Shaping a helical minibinder against a Bacillales cytoplasmic protein

This site asks a small binder to handle several kinds of chemistry at once: an exposed strand edge that needs hydrogen-bond partners, patches of hydrophobic side chains that need covering, and a scattering of carboxylates that are costly to strip of water. The target is a cytoplasmic protein from Bacillales, and the binder is a 65-residue chain with an extended N-terminal tail and two helices. The structures here are all computed, so every effect on binding is a prediction and none is a measurement.

Target sequence: MSTDTLERLYQLIAEKLVEIIPDEWKKIYLYAEILSDSRTIYFYYESQTLNRLVYSHNIPETYEVEESIYNDMLSELGQYFDALHAESKKISLEDWSSLTMYLDNTGKFSIDFDYKGKYKLGLGLQKVVWKYEVLGIYPSDEYYQKKLDDYLKNQEHN

Starting binder: QKVEYEAPDIQEIQERFRRLFALLRQYKRAKKSGDEEAAEELERLIEEFMAASEEERERRFRRRR

Structure prediction before any mutation:
């Protein structure tokens, strides 16, 4: 098993994202977290027809796609990330827990892997931090504003 | 810790799925207007598109391996 296997998985992921998004888009921002007992995958994309970011799990409502169809496609995408994690582990001494993936409409694809366990920030805060660092979105909720500000302050002192 | 990759054929794949999305819109319109004959034909075309897309992906997969 080699870099050909990884590139095949990258291509499968990119193609599945094209299938999942029933719209014209400029750029996709994806979070994937693969742990021993759970998987979390979500993404945002810059819709060209709606001229805004769209959250992946709003696709069924936004385009009137059957939820079961969307869920099946998301599950297939998740299986590709499971395979990517397994293959990465076979050929690397470093074991990533989450990643951020970027894909634009020219096919340029990049992945930033997280080995430091950012998922350990806990439910809610991890997503708030990710949305801020990746999308530039500051939370509107005062509780999470303070949590994010504290997180960012700690990053400056490290 | 960063991977960069350029996915081939993404623009072509997007164009093919643009055609699928057009079919889905037509199907919805036919169902809303009660045009059952058009809706049945569109459903068939959509199913053919989905089957062809899956077969093409698997064929590319086998050629690499």
């Amino acid at each position: 098993m080699s870099t050909d296997t990884l590139e095949r998985l990258y291509q499968l992921i990119a193609e599945k994202l094209v299938e999942i998004i029933p719209d014209e888009w400029k750029k996709i921002y994806l979070y994937a977290e693969i742990l021993s007992d759970s998987r979390t995958i979500y993404f945002y994309y810059e819709s060209q027809t709606l001229n805004r970011l769209v959250y992946s799990h709003n696709i069924p409502e936004t385009y009137e796609v059957e939820e079961s169809i969307y869920n099946d496609m998301l599950s297939e995408l998740g299986q590709y990330f499971d395979a990517l994690h397994a293959e990465s582990k076979k050929i690397s001494l470093e074991d990533w827990s989450s990643l951020t993936m970027y894909l634009d409409n020219t096919g340029k694809f990049s992945i930033d892997f997280d080995y430091k366990g950012k998922y350990k920030l806990g439910l809610g805060l991890q997503k708030v931090v990710w949305k801020y660092e990746v999308l530039g979105i500051y939370p509107s909720d005062e509780y999470y504003q303070k949590k994010l500000d504290d997180y960012l302050k700690n990053q400056e002192h490290n | 810790q960063k991977v960069e990759y350029e996915a081939p054929d993404i623009q072509e794949i997007q164009e093919r799925f643009r055609r699928l999305f057009a079919l889905l819109r037509q199907y919805k319109r036919a169902k809303k207007s009660g045009d059952e004959e058009a809706a049945e034909e569109l459903e068939r075309l959509i199913e053919e598109f989905m089957a062809a897309s899956e077969e093409e992906r698997e064929r590319r997969f086998r050629r690499r391996r």

At the outset, the binder's tail runs along the target strand that carries F109, I111 and F113. Its first helix crosses the target's V18 and the loop after it, while its second helix brings R57 and R60 up to the target's E15 and E19.

The first design, F21L, looks like a downgrade in silico. In the binder's first helix, F21 rests against the target's I21 and P22. With leucine there, the complex has no reliable modelled arrangement, so there are no new contacts to read. I suspect the smaller side chain offers too little surface to seat the helix.

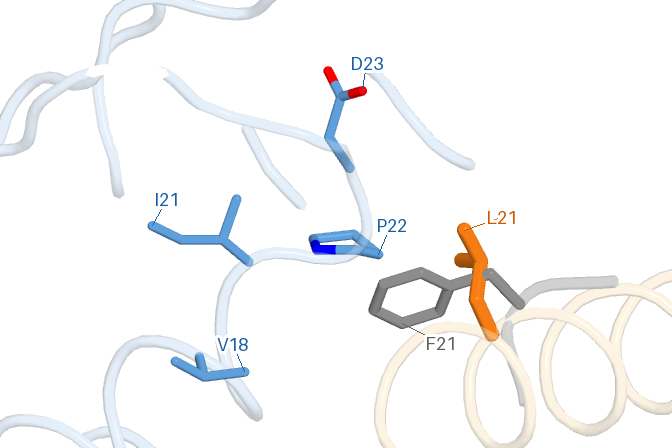
F21L beside target V18, I21, P22 and D23, with the old side chain in gray, the new one in orange and target residues in blue. The close-ups each come from a single predicted structure, whose polar contacts are dashed; the description keeps to bonds found in a majority of the models.

For F21W, the predicted effect on binding is strongly favorable. The indole keeps the target's I21 and P22, extends to its I20, V65, Y70 and M73, and hydrogen-bonds to the backbone of its E19. The binder's L20 also reaches target M73, though the tail loses its hydrogen bonds to target Q11. Tryptophan seems to suit this spot because it both fills a broad hydrophobic pocket and carries a ring NH, which phenylalanine and leucine lack. W21 is carried forward.

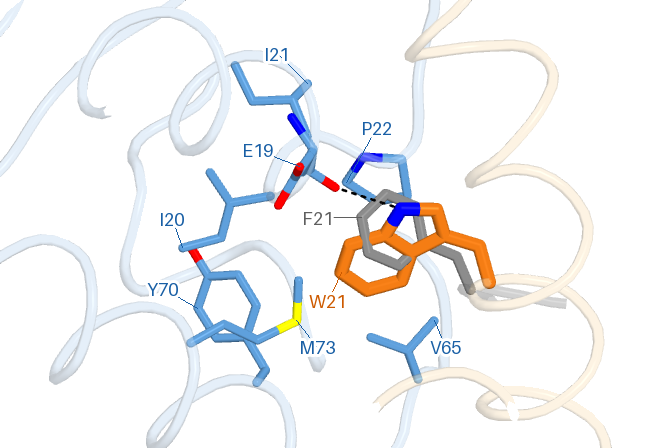
F21W among target E19, I20, I21, P22, V65, Y70 and M73, with the old binder laid onto the new pose.

With K28A, we likely have a far poorer binder than the best design so far. Further along the first helix, K28 lies across the target's E64, V65 and E66, whereas alanine only grazes E64. The binder's L20 also comes off target M73. Lysine probably serves twice here, its methylenes covering the loop and its charge complementing the acidic surroundings.

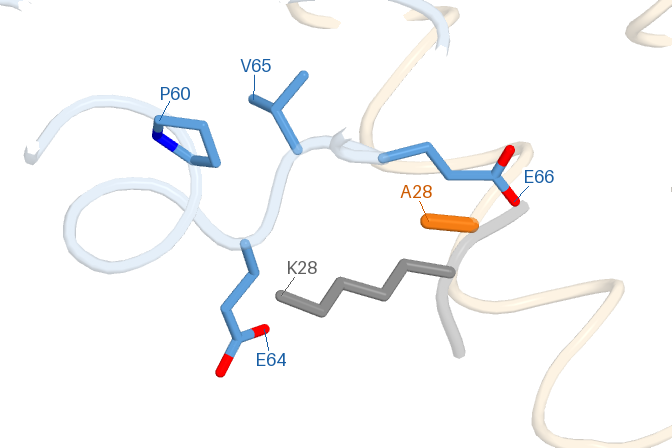
K28A with target P60, E64, V65 and E66.

Q1V should make the binder hold the target about as well as before. At the tip of the tail, glutamine only brushes the target's I111, D112 and F113, and valine brushes I111 and D112. So loose a terminus has little to lose, and Q1 stays.

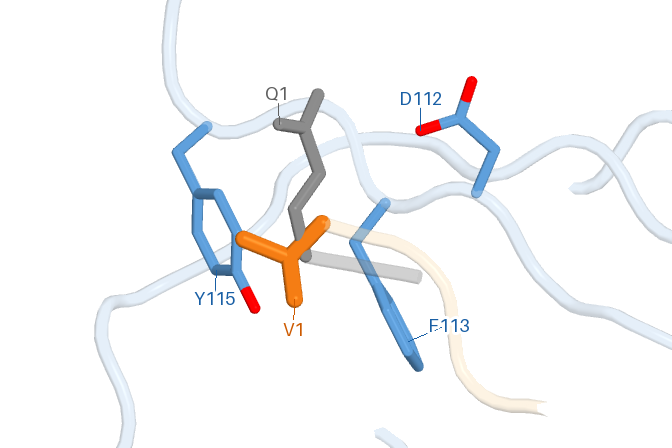
Q1V near target D112, F113 and Y115.

Q1V+I46M+F61L is predicted to weaken binding sharply. The binder's V1 now makes a backbone hydrogen bond to target F113 and leans on Y115. In the second helix, however, M46 gives up the contact that I46 had with target I69, and L61 keeps target L12 but loses R8. Since Q1V alone is neutral, suspicion falls on the helix swaps, though this design cannot separate them.

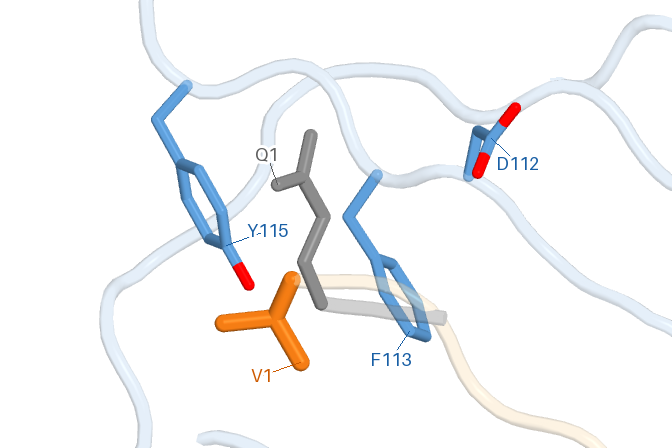
Q1V, one of the combined swaps, with target D112, F113 and Y115.

The computed outcome of Q1V+F61L+R64L is a less stable complex. The binder's V1 and L61 behave as they just did, and L64 settles against target R8, which R64 hardly reached. The tail regains hydrogen bonds to target Q11 but loses contact with G107 and E15. The drop is milder than with I46M present, which hints that I46 matters without proving it.

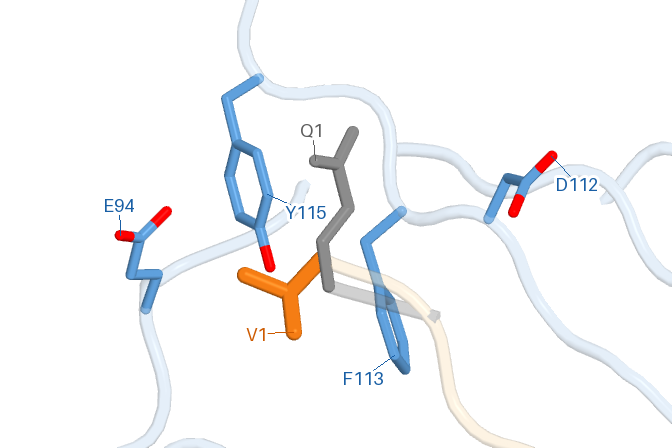
Q1V in this combination, with target E94, D112, F113 and Y115.

Modelled together, P8L+Q14R+R57P looks like a step down. The binder's L8 spreads from target E15 onto A14, L103 and G107, and its R14 meets target E24. But P57 cannot replace the salt bridge from R57 to target E19, and the bridges from binder R18 to target E24 and binder R60 to target E15 disappear too. Proline may well distort the second helix, although no swap is isolated here.

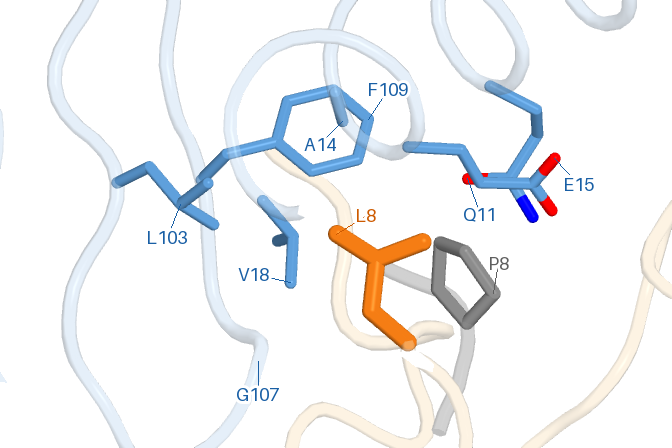
P8L with target Q11, A14, E15, V18, L103, G107 and F109.

The predicted effect of V3F is essentially nil. The binder's V3 sits against target Y10 and F113, with a backbone hydrogen bond to I111. Phenylalanine keeps Y10 and that bond but loses F113, so the extra bulk buys nothing evident and is not kept from this design.

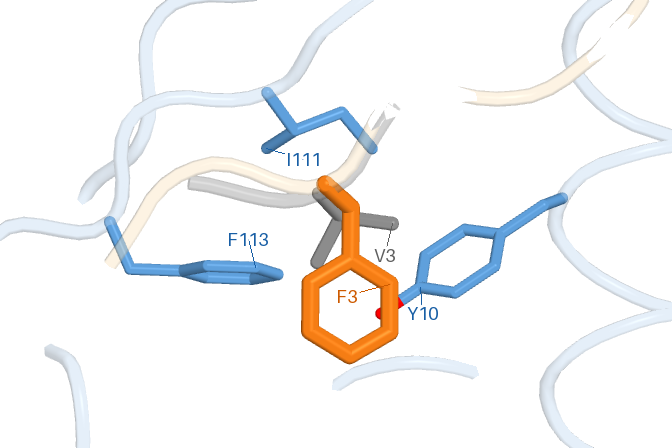
V3F beside target Y10, I111 and F113.

P8S likely leaves us on par with the best design so far. Where the tail meets the first helix, serine trades proline's contact with target E15 for a backbone hydrogen bond to target Q11. The exchange appears to be even, and P8 remains.

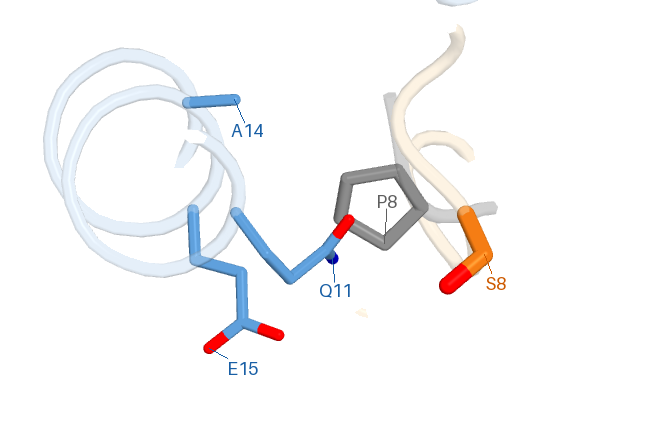
P8S with target Q11, A14 and E15.

E6A+L24F+R64L is expected to make the binder hold the target much less well. Its A6 loses the backbone hydrogen bond E6 made to target Q11, while L64 again meets target R8. In the first helix, F24 adds target M73 to the V65 and I69 that leucine touched, but the binder's L20 loses M73 and its I13 loses target E19. The larger ring may be crowding its neighbors, though the other swaps could share the blame.

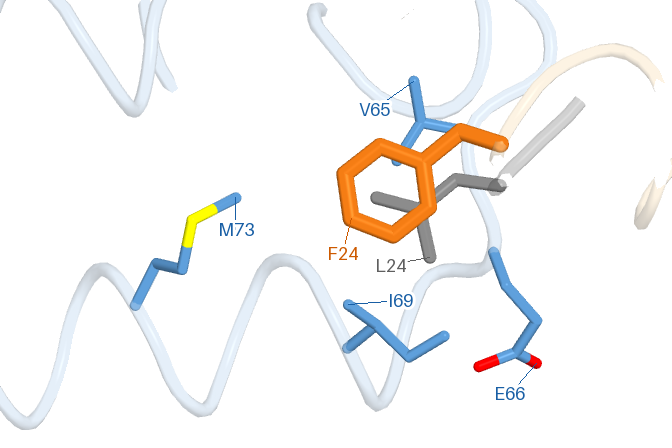
L24F against target V65, E66, I69 and M73.

A7T has no appreciable effect on predicted binding. The binder's A7 pairs backbone to backbone with target G107. Threonine also hydrogen-bonds to that backbone and adds contact with target F109, but apparently the gain is too small to matter, so alanine stays.

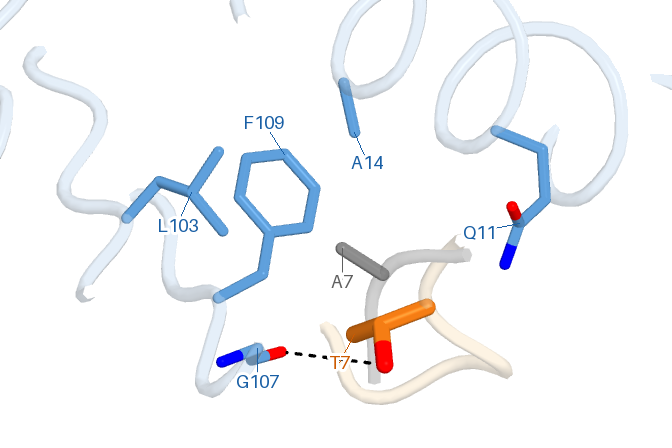
A7T near target Q11, A14, L103, G107 and F109.

V3I leaves the modelled complex about as stable as it was. Isoleucine reproduces valine's contacts with target Y10 and F113 and the backbone bond to I111. Position 3 of the binder seems tolerant of hydrophobic side chains of different sizes, and this swap is set aside.

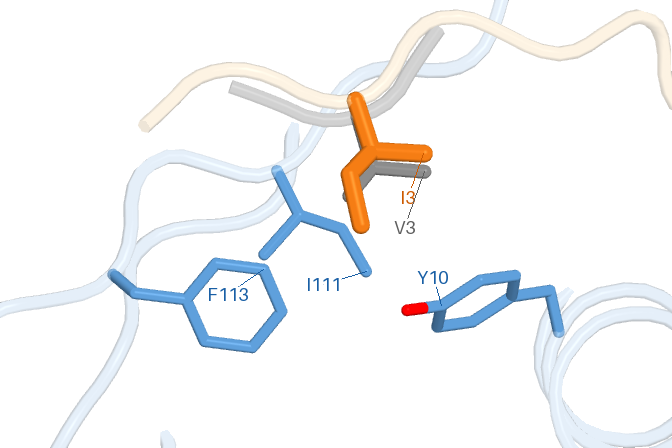
V3I with target Y10, I111 and F113.

Run through the calculation, Y5V looks like an upgrade. In the binder's tail, valine keeps tyrosine's contacts with target Y10 and F109 but gives up E7. Backbone hydrogen bonds from binder positions 5 and 7 to target F109 and G107 are lost as well, so the contacts do not explain the gain. Perhaps a compact, beta-branched residue better suits an extended chain. V5 joins W21 in the best design so far.

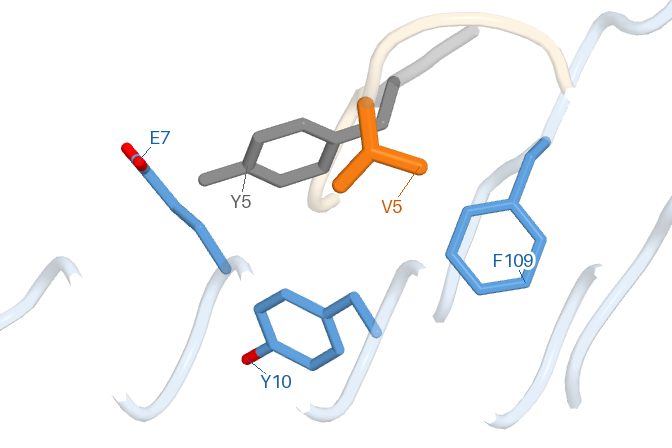
Y5V beside target E7, Y10 and F109.

For R57E, the computed effect is unfavorable. The binder's R57 rests on target L12, hydrogen-bonds to Y80 and bridges to E19 and E76, at the price of sitting near K16. Glutamate keeps Y80 and pairs with K16, but loses L12 and both original bridges, and now faces the like charge of E19. The bridge from binder R18 to target E24 goes too. This patch seems to prefer a positive partner despite its lysine.

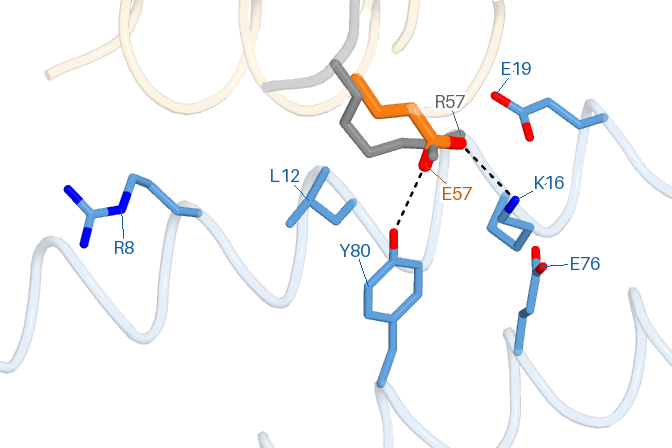
R57E among target R8, L12, K16, E19, E76 and Y80.

P8K+I13F+R29G likely gives a much poorer binder than the best design so far. Its K8 leaves target A14 and L103 for a backbone hydrogen bond to Q11, and its F13 keeps target E15 and V18 but loses E19. Binder position 29 has no lasting target contact either way, though glycine can loosen a helix. Whichever swap is responsible, the binder's W21 loses target I20 and V65 and its L20 loses M73, suggesting that the first helix no longer sits properly.

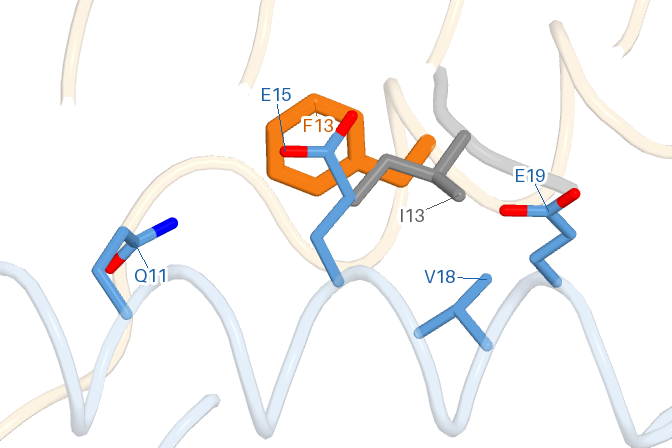
I13F with target Q11, E15, V18 and E19.

V3F+L24A+F61L is predicted to make the binder grip the target better. Its F3 touches target Y10 and F113, without the backbone bond to I111, and L61 keeps target R8. The binder's A24 retains target V65 and a backbone hydrogen bond to E66 but releases I69, which W21 now reaches. Binder F17 also gains target M73, and binder R25 bonds to the backbone of target Y63. It is tempting to think that alanine lets the helix settle in, since V3F was neutral earlier and F61L appeared in losing combinations. Still, L24A is never tested alone, and all three swaps go forward together.

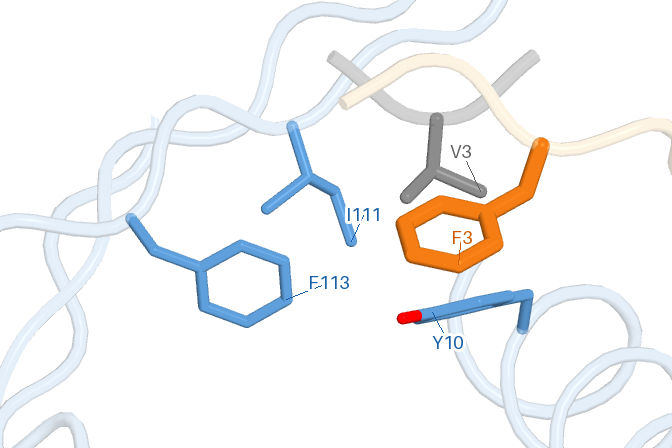
V3F in this combination, with target Y10, I111 and F113.

E4Q leaves the predicted stability of the complex about unchanged. The binder's E4 has no persistent partner, and glutamine gains a backbone hydrogen bond to target E7. An exposed bond like this may only replace one to water, and the swap is not kept.

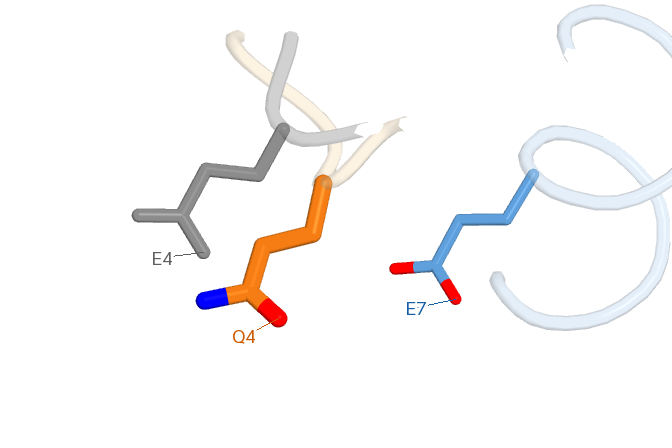
E4Q next to target E7.

The best design overall is therefore V3F+Y5V+F21W+L24A+F61L, which has a confidently modelled interface and is predicted to bind far better than the start.

Final binder: QKFEVEAPDIQEIQERFRRLWALARQYKRAKKSGDEEAAEELERLIEEFMAASEEERERRLRRRR

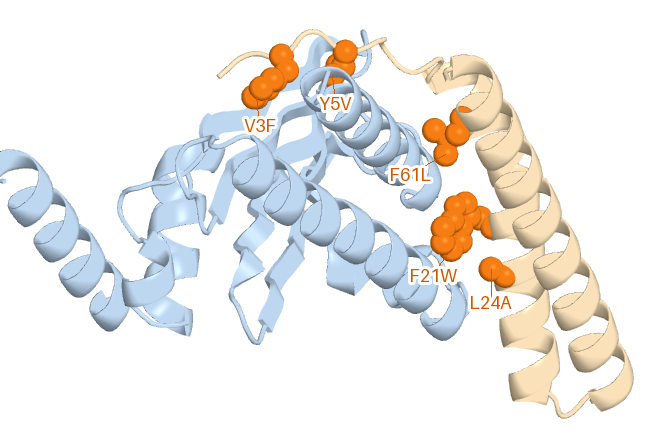
The whole final complex, with the target in pale blue, the binder in pale orange and the side chains that differ from the start as orange spheres.

What the predictions favor above all is tryptophan at binder position 21, filling the pocket of target I20, P22, V65, I69, Y70 and M73 and bonding to the backbone of E19. Around it, the best model has binder F17, L20 and I46 covering target M73 and I69, with a small residue at 24, although that last preference rests on combined swaps. The predictions also favor a long, positive side chain at binder position 28, over the target's E64 to E66 loop, and arginine at 57, facing target E19. Binder R18 and R60 supply further salt bridges, to target E24 and E15. The tail does well with hydrophobic residues against target Y10, F109 and F113, compact at position 5 and of flexible size at 3.

The things to avoid in the binder are shrinking position 21, trimming 28 to alanine and reversing the charge at 57. With less certainty, I would also avoid aromatic bulk at 13 or 24 and proline or glycine inside the helices. An extra hydrogen bond or contact along the tail is not, by itself, expected to strengthen binding.